The site addressed here, on Drosophila acylphosphatase, set a problem of mixed chemistry. A helix and a neighbouring strand presented acidic, basic and nonpolar side chains close together, so a binder had to cover the nonpolar groups while leaving the charges with partners or access to water.

Target sequence: MGIPDIRLLVTLDFEVYGHVQGLNLTKDTRDRCTKAGITGWVKNSKQGTIVGKMQGPKEEVDKMITWLSTEGSPGCQIDRCEVRNQGNLSRLDYKDFAIRF

Starting nanobody (VHH): QVQLQESGGGTVQPGGSLKLSCSAAPEISLRNFDVGWFRQAPGQEREFVAGIIVSLDITYYADSVKGRFTISRDNAMNAVYLQMNSVKAEDTAVYYCAALDRPALTTKEELMNYWGQGTQVTVSS

Structure prediction before any mutation:
């Protein structure tokens, strides 16, 4: 007998390549993750990419990765979204989703 | 040297179905790759069809095939499949499997590290 409501929580690091800085992508990522119950952080990197960590329900994290890989904020030209250090969690490590500097 | 091998091409009637396979040598685990299908009709540029971040089972489709084609993985067989349903004459092309050796999704052919030789799909009456 399983508990039907247990949500699978996942963690991953991501990096978005392309023309992706200076176009509100960090703000839009924070806003979308916050609405989706995803915690973690995002920032502009010195290499011209957007990097971060997402933790949350798998279905919501999957939607975010798809958006970062194919669309992004208006004006972004996404080359790819790389994923690293993926895994499962029993509880979230962050209380919110924040933009870092 | 990484080699991808497509199979499953052939002739199919409009409205029919066909399943393509993409596999790699056993020493290369596709589960750590982004795998995509691209196609090229005669006289046209190669275009993205579908892709999958294999480790996460995250899929993406070109608008022209959404609802008709399904990309999937089989980690046990070290393979990725393209199920083509409700095929149309405009689906006639050489279909290529391509891979990027990291878990990342891209629709851009120039970013793919590895390519298969292609398999012909012909939709005809």
């Amino acid at each position: 007998m399983g508990i039907p409501d247990i949500r699978l929580l996942v963690t991953l690091d991501f990096e978005v390549y392309g023309h992706v800085q200076g176009l509100n992508l960090t703000k839009d990522t924070r806003d979308r993750c916050t609405k989706a119950g995803i915690t973690g952080w995002v920032k502009n990197s010195k290499q011209g990419t957007i990097v971060g960590k997402m933790q949350g329900p798998k279905e919501e994290v999957d939607k975010m990765i798809t958006w970062l890989s194919t669309e992004g904020s208006p004006g972004c030209q996404i080359d790819r979204c790389e994923v690293r250090n993926q895994g499962n969690l029993s509880r979230l490590d962050y209380k919110d989703f924040a933009i870092r500097f | 040297q990484v080699q991808l091998q497509e199979s499953g091409g052939g002739t199919v009637q409009p409205g029919g179905s066909l399943k393509l396979s993409c596999s790699a040598a056993p020493e290369i685990s596709l589960r750590n790759f982004d795998v995509g299908w691209f196609r090229q009709a005669p006289g046209q540029e190669r275009e993205f069809v579908a892709g999958i971040i294999v480790s996460l089972d995250i899929t993406y489709y070109a608008d022209s095939v959404k609802g008709r084609f399904t990309i999937s993985r089989d980690n046990a067989m070290n393979a990725v499949y393209l199920q083509m349903n409700s095929v149309k004459a405009e689906d006639t092309a050489v279909y290529y499997c391509a891979a990027l050796d990291r878990p990342a999704l891209t629709t851009k052919e120039e970013l793919m590290n590895y390519w298969g030789q292609g398999t012909q799909v012909t939709v005809s009456s």

Residues were numbered sequentially along each chain, without an antibody numbering scheme. All structures and outcomes came from computational prediction, and none was confirmed by experiment. Every substitution was in the nanobody, and each mutant was compared with the parent, meaning the best design up to that point.

In the starting model, nanobody CDR2 lay against the target helix around D62, I65 and T70 and reached target V83 and Q86. CDR3 ran along the target strand from D79 to V83.

## Mutant 1

Y60P, in CDR2, was predicted to be damaging. Y60 had rested against target T70 on the helix, whereas the mutant could not be placed on the target with confidence. Proline removes both the aromatic ring and the backbone NH, so lost packing or a distorted backbone could have been responsible.

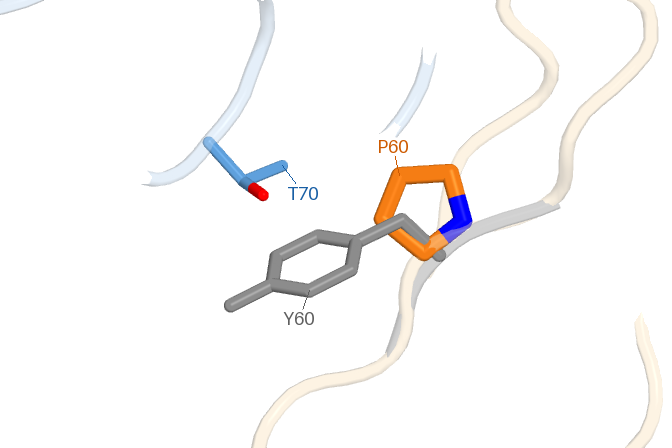
Y60P, overlaid on the parent's pose near target T70, with the old side chain in gray, the new one in orange and target residues in blue. Each close-up shows one of several predicted models, with close polar atoms joined by dashes; some don't hold up in repeat predictions, and the text doesn't count them.

## Mutant 2

R102K, in CDR3, gave a better predicted binder and became the parent. R102 had formed a salt bridge with target E82 but also lay close to the positive charge of target R80. Lysine still packed against E82, although this model showed neither the salt bridge nor the close approach to R80. Its smaller charged group may have fitted more easily beside a mixed pair of charges.

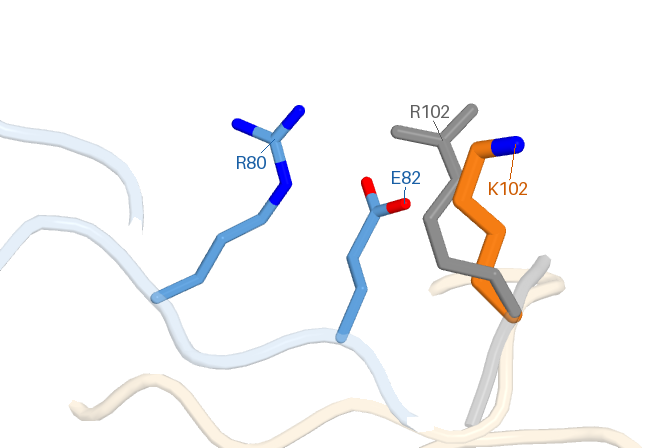
R102K with target R80 and E82.

## Mutant 3

L105V made the nanobody much less likely to bind, by the model, and was not kept. L105 linked both parts of the site, with its side chain on target S69 in the helix and its backbone hydrogen-bonded to that of target C81 in the strand. No reliable complex emerged with valine. The shorter, β-branched side chain may have fitted poorly among the nanobody residues then surrounding it.

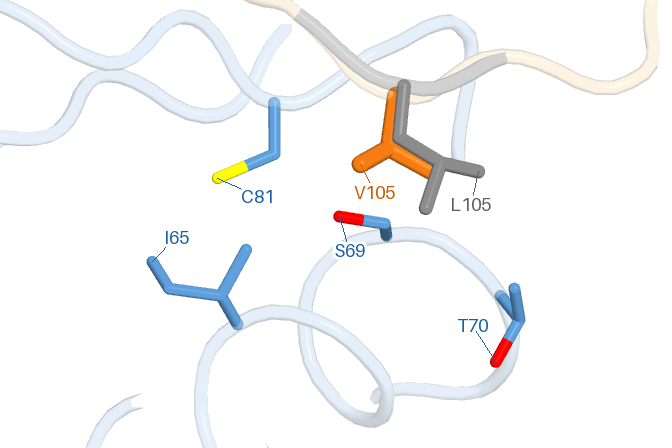
L105V with target I65, S69, T70 and C81.

## Mutant 4

T106N was expected to hurt considerably. T106, in CDR3, had hydrogen-bonded to the backbone of target D79 and packed against target R80, and the mutant's placement was uncertain. Asparagine can also form hydrogen bonds, but its polar group sits farther from the main chain, which suggested that the short reach and shape of threonine mattered.

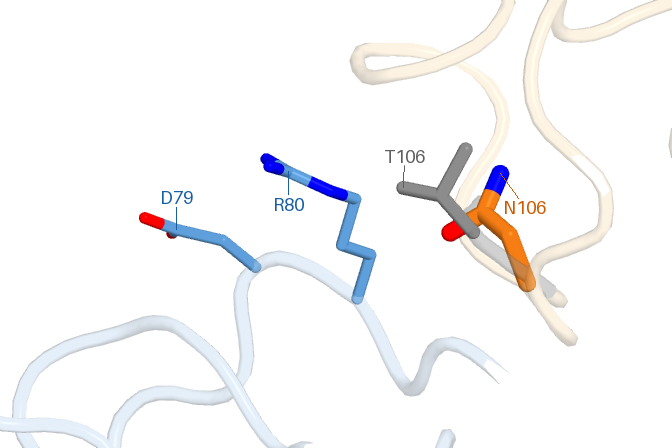
T106N with target D79 and R80.

## Mutant 5

With P103V, the nanobody was predicted to bind much more tightly, and the substitution was carried forward. Both residues made a backbone hydrogen bond with target V83, and the hydrogen bond from nanobody S55 to target Q86 was lost, so the contacts alone did not explain the gain. Valine favors extended backbones and has the NH that proline lacks, and may therefore have better suited a CDR3 segment paired with a strand.

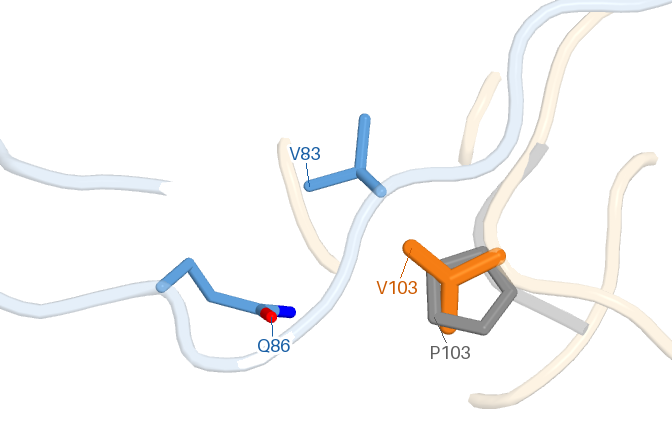
P103V with target V83 and Q86.

## Mutant 6

F33M, in CDR1, was predicted to be advantageous and joined the parent. Neither residue touched the target consistently, but nanobody K102 now packed against target R80. The effect was presumably indirect, with the flexible methionine perhaps allowing the neighbouring loops to settle differently.

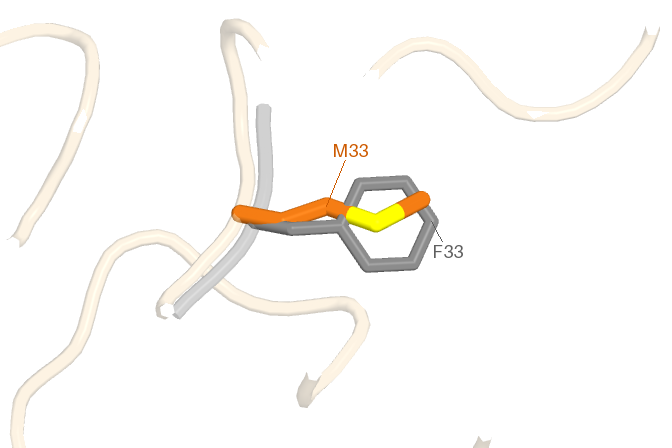
F33M, with no target residue close enough to be drawn.

## Mutant 7

V103N + A104K + L105T + L111H produced a far poorer predicted binder. In the parent, V103 and L105 paired with the backbone of target V83 and C81, while L105, A104 and L111 packed against target S69, E82 and D79, respectively. The mutant had no dependable binding pose. Making so much of CDR3 polar probably raised the cost of burying it, although no single substitution could be blamed.

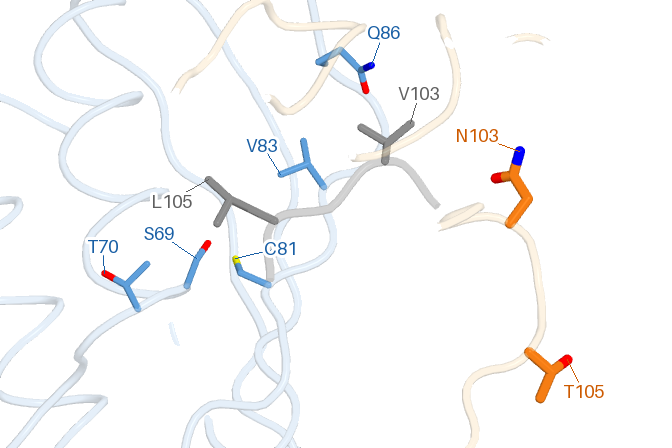
L105T and V103N, overlaid on the parent's pose with target S69, T70, C81, V83 and Q86.

## Mutant 8

R31S + D34N + I53L + L105V was more likely to bind, by the model, and the whole set entered the parent. Positions 31 and 34, in CDR1, had no persistent target contact before or after. In CDR2, I53 had grazed target I65, whereas L53 grazed target V83. V105 retained the backbone bond to target C81 and the packing on S69, and also reached I65. Nanobody Y60 came away from target T66 and T70, and K102, which in the parent had again been near the charge of target R80, no longer made that close approach.

The gain could not be assigned to any one substitution. However, L105V had been very damaging alone in an earlier parent, so the fit of valine appeared to depend on the rest of the nanobody.

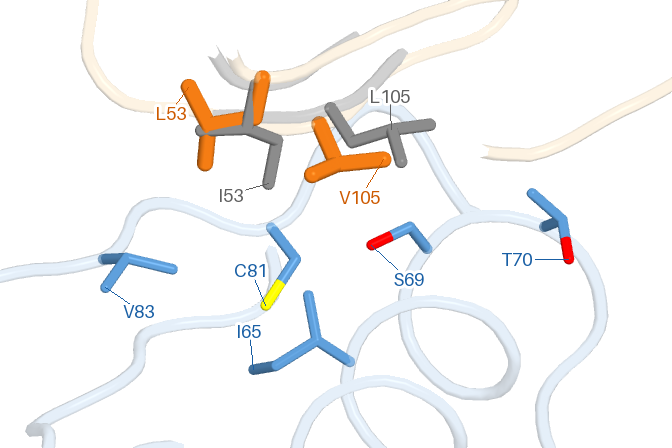
L105V and I53L with target I65, S69, T70, C81 and V83.

## Mutant 9

Much weaker binding was predicted for L53F + S55V + D57E + A104S. F53 and E57 lost their predecessors' light contacts with target V83 and D62. V55 packed on target V83, where S55 had only brushed Q86, and nanobody L56 shifted from V83 to target V10, V61 and D62. In CDR3, S104 merely skimmed target R80, C81 and E82, whereas A104 had packed on E82. Nanobody K102 also lost its packing on E82 and the salt bridge it made there in this parent. The new CDR2 contacts apparently did not make up for the looser hold on the strand, but individual effects were unresolved.

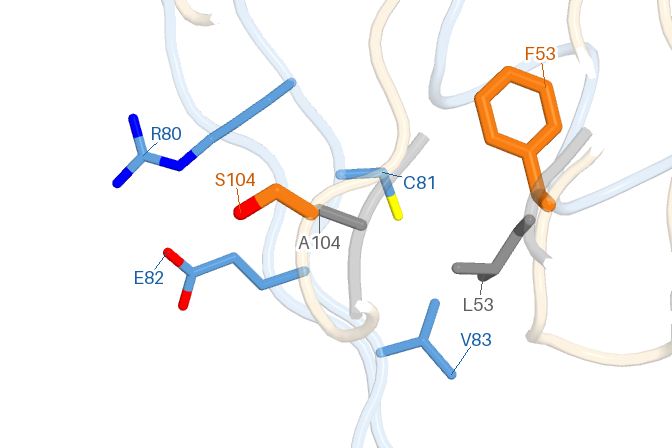
A104S and L53F with target R80, C81, E82 and V83.

## Mutant 10

D57V + K102T + A104G + V105I was predicted to be severely damaging. No trustworthy complex was obtained. D57 had been only marginally in contact with target D62, but K102 and A104 had both engaged target E82, and V105 had sat against target I65 and S69. Loss of the positive charge, a more flexible backbone at 104 and added bulk at 105 were all possible causes.

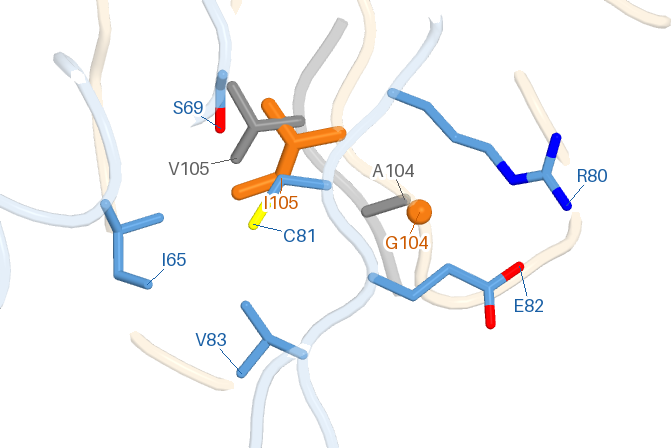
V105I and A104G with target I65, S69, R80, C81, E82 and V83.

## Mutant 11

L111N was predicted to be tolerated, with essentially no change, and the parent was retained. L111, late in CDR3, had packed against target D79 and R80. Asparagine instead hydrogen-bonded to the side chain and backbone of D79. At this charged end of the site, polar bonding seemed to be a roughly even trade for nonpolar packing.

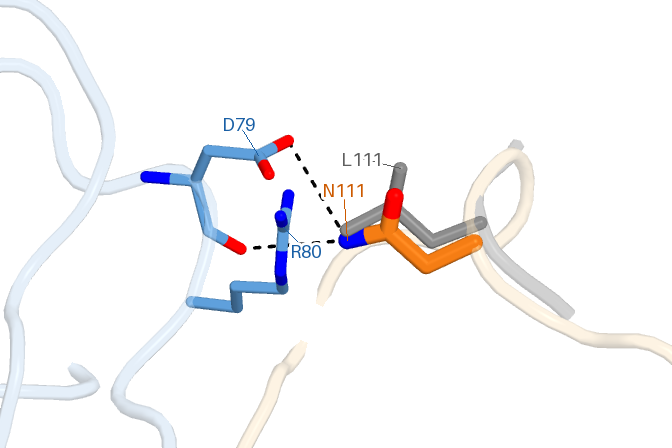
L111N with target D79 and R80.

## Mutant 12

L53I, which restored the starting residue, left the nanobody far less likely to bind, by the model. L53 had made only slight contact with target V83, too little to explain why the mutant could not be positioned reliably. The two isomers differ in where they branch, so leucine may have supported the arrangement of the loops. Mutant 3 had also combined I53 with V105 and lost its pose, which hinted that these positions were coupled.

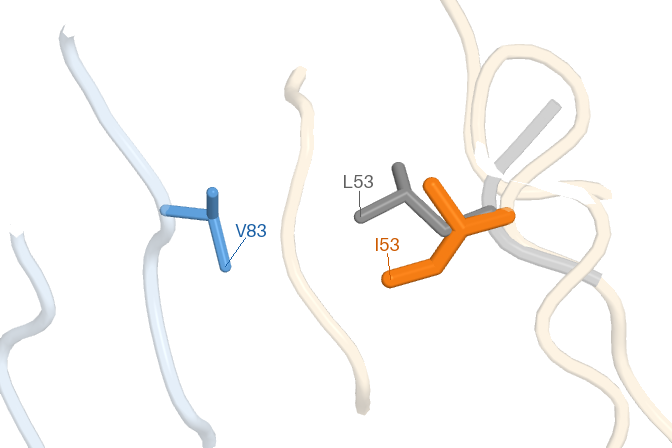
L53I with target V83.

## Mutant 13

L56F, in CDR2, was a poorer predicted binder. L56 had packed on target V83 and Q86 and made a backbone hydrogen bond with target K58. Phenylalanine kept that bond and the Q86 contact but lay against target V10 and L12 instead of V83. Nanobody L53 now packed on V83, and S55 hydrogen-bonded to Q86. These additions brought no net benefit, suggesting that the ring fitted less well than leucine.

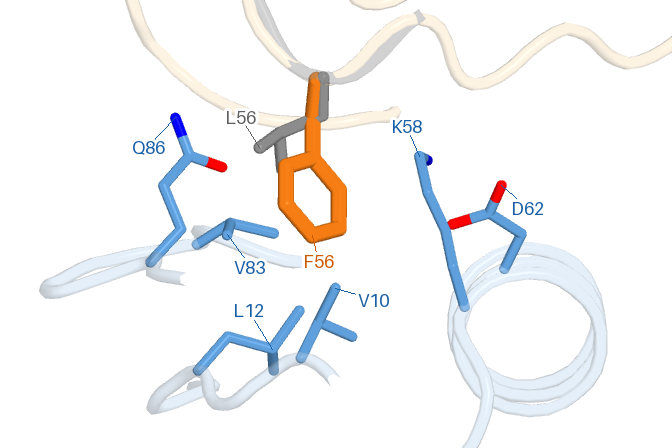
L56F with target V10, L12, K58, D62, V83 and Q86.

## Mutant 14

Shortening a CDR2 side chain with I58V was expected to hurt. Isoleucine had packed against both D62 and I65 on the target helix, whereas valine reached only D62. Since the residues differ by one methylene group, the lost nonpolar contact with I65 was the likeliest cause.

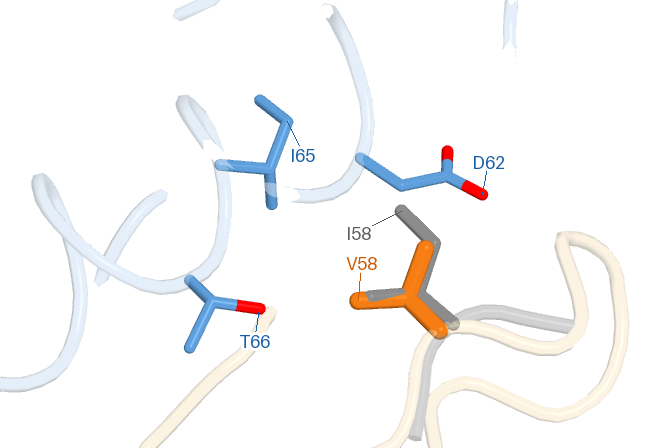
I58V with target D62, I65 and T66.

## Mutant 15

K102T on its own was predicted to bind far more weakly. Threonine still packed against target E82 but could not form the salt bridge that lysine made in the parent. Together with mutant 2, this suggested that the position favored a long, positive side chain, with lysine better suited than arginine to the proximity of target R80.

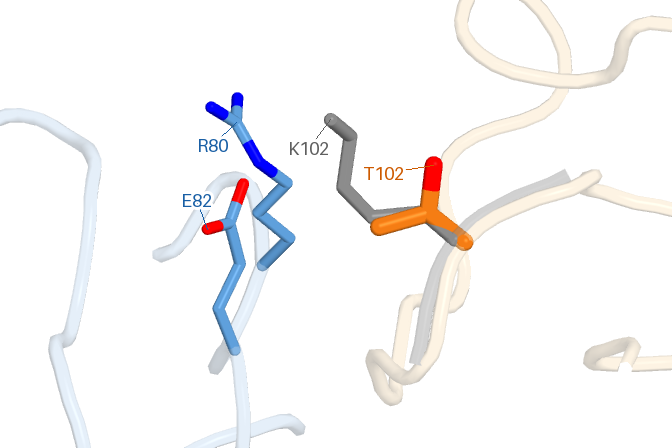
K102T with target R80 and E82.

## Mutant 16

For L56Y, the model indicated a much lower likelihood of binding. Tyrosine preserved the backbone bond to target K58 and the packing on V83 and Q86, so its own contacts did not account for the drop. Elsewhere, nanobody L53 and Y60 gained packing on target V83 and T66, respectively, but nanobody V103 lost its packing on V83 and K102 approached the like charge of target R80. As with phenylalanine, an aromatic ring here may have disturbed the fit of the surrounding interface.

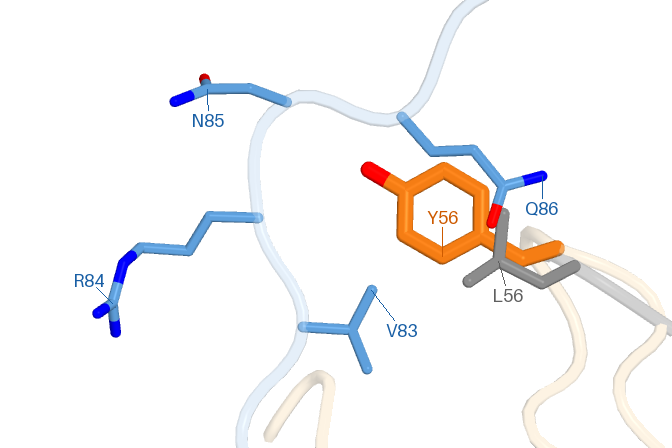
L56Y with target V83, R84, N85 and Q86.

## Mutant 17

L111P was expected to hurt greatly. The packing of leucine on target D79 and R80 disappeared, and proline made no lasting target contact. Because asparagine had been tolerated, loss of hydrophobicity was an unlikely explanation. More probably, proline offered neither packing nor hydrogen bonds to D79, and it may also have constrained CDR3.

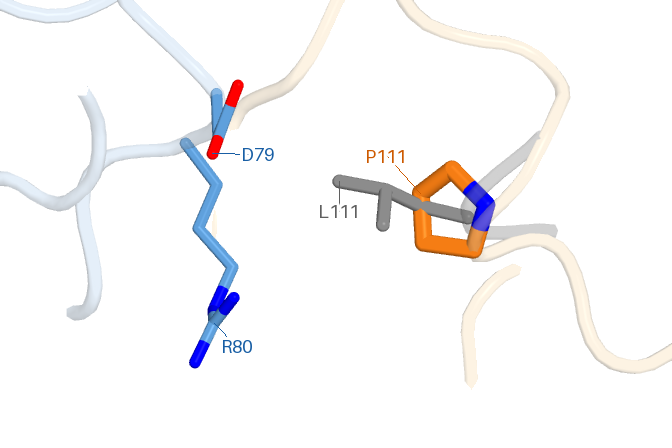
L111P with target D79 and R80.

## The final design and the preferences of the site

The best design overall was mutant 8, which carried R31S + F33M + D34N + I53L + R102K + P103V + L105V. It was a far better predicted binder than the starting nanobody, and its interface was modelled with confidence.

Final sequence: QVQLQESGGGTVQPGGSLKLSCSAAPEISLSNMNVGWFRQAPGQEREFVAGILVSLDITYYADSVKGRFTISRDNAMNAVYLQMNSVKAEDTAVYYCAALDKVAVTTKEELMNYWGQGTQVTVSS

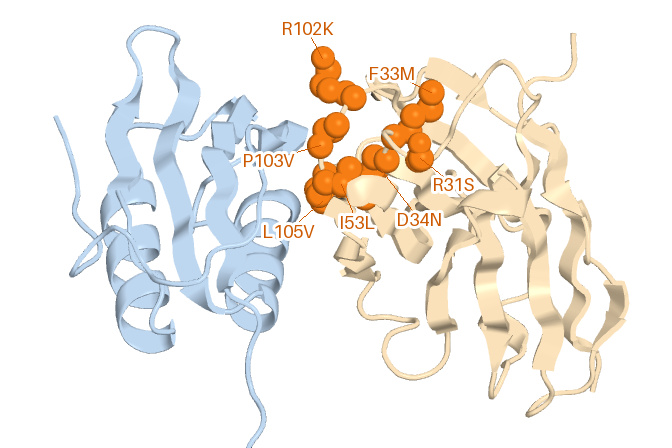
The final complex, with the target in pale blue, the nanobody in pale orange and the side chains that differ from the start as orange spheres.

The predictions favored a CDR3 laid along the target strand, with nanobody V103 and V105 bonded to the backbone of target V83 and C81, and T106 to that of D79. Valine was preferred to proline at 103, and threonine to asparagine at 106. Target E82 was best served by lysine at 102, which could form a salt bridge without crowding the charge of R80, with A104 packed alongside. Target D79, also contacted by nanobody K108, accepted either packing or hydrogen bonding from position 111.

On the nonpolar surfaces, the predictions favored closely fitting aliphatic side chains: nanobody L56 on target V83, I58 reaching target I65, and V105 on target I65 and S69. Valine at 105 was accepted only in designs that also had leucine at 53. Positions with little or no target contact mattered too, with M33 and L53 each preferred to the starting residue.

The predictions argued against aromatic rings at 56, a shorter side chain at 58, removal of the charge at 102, proline at 60 or 111, and making several CDR3 packing residues polar at once.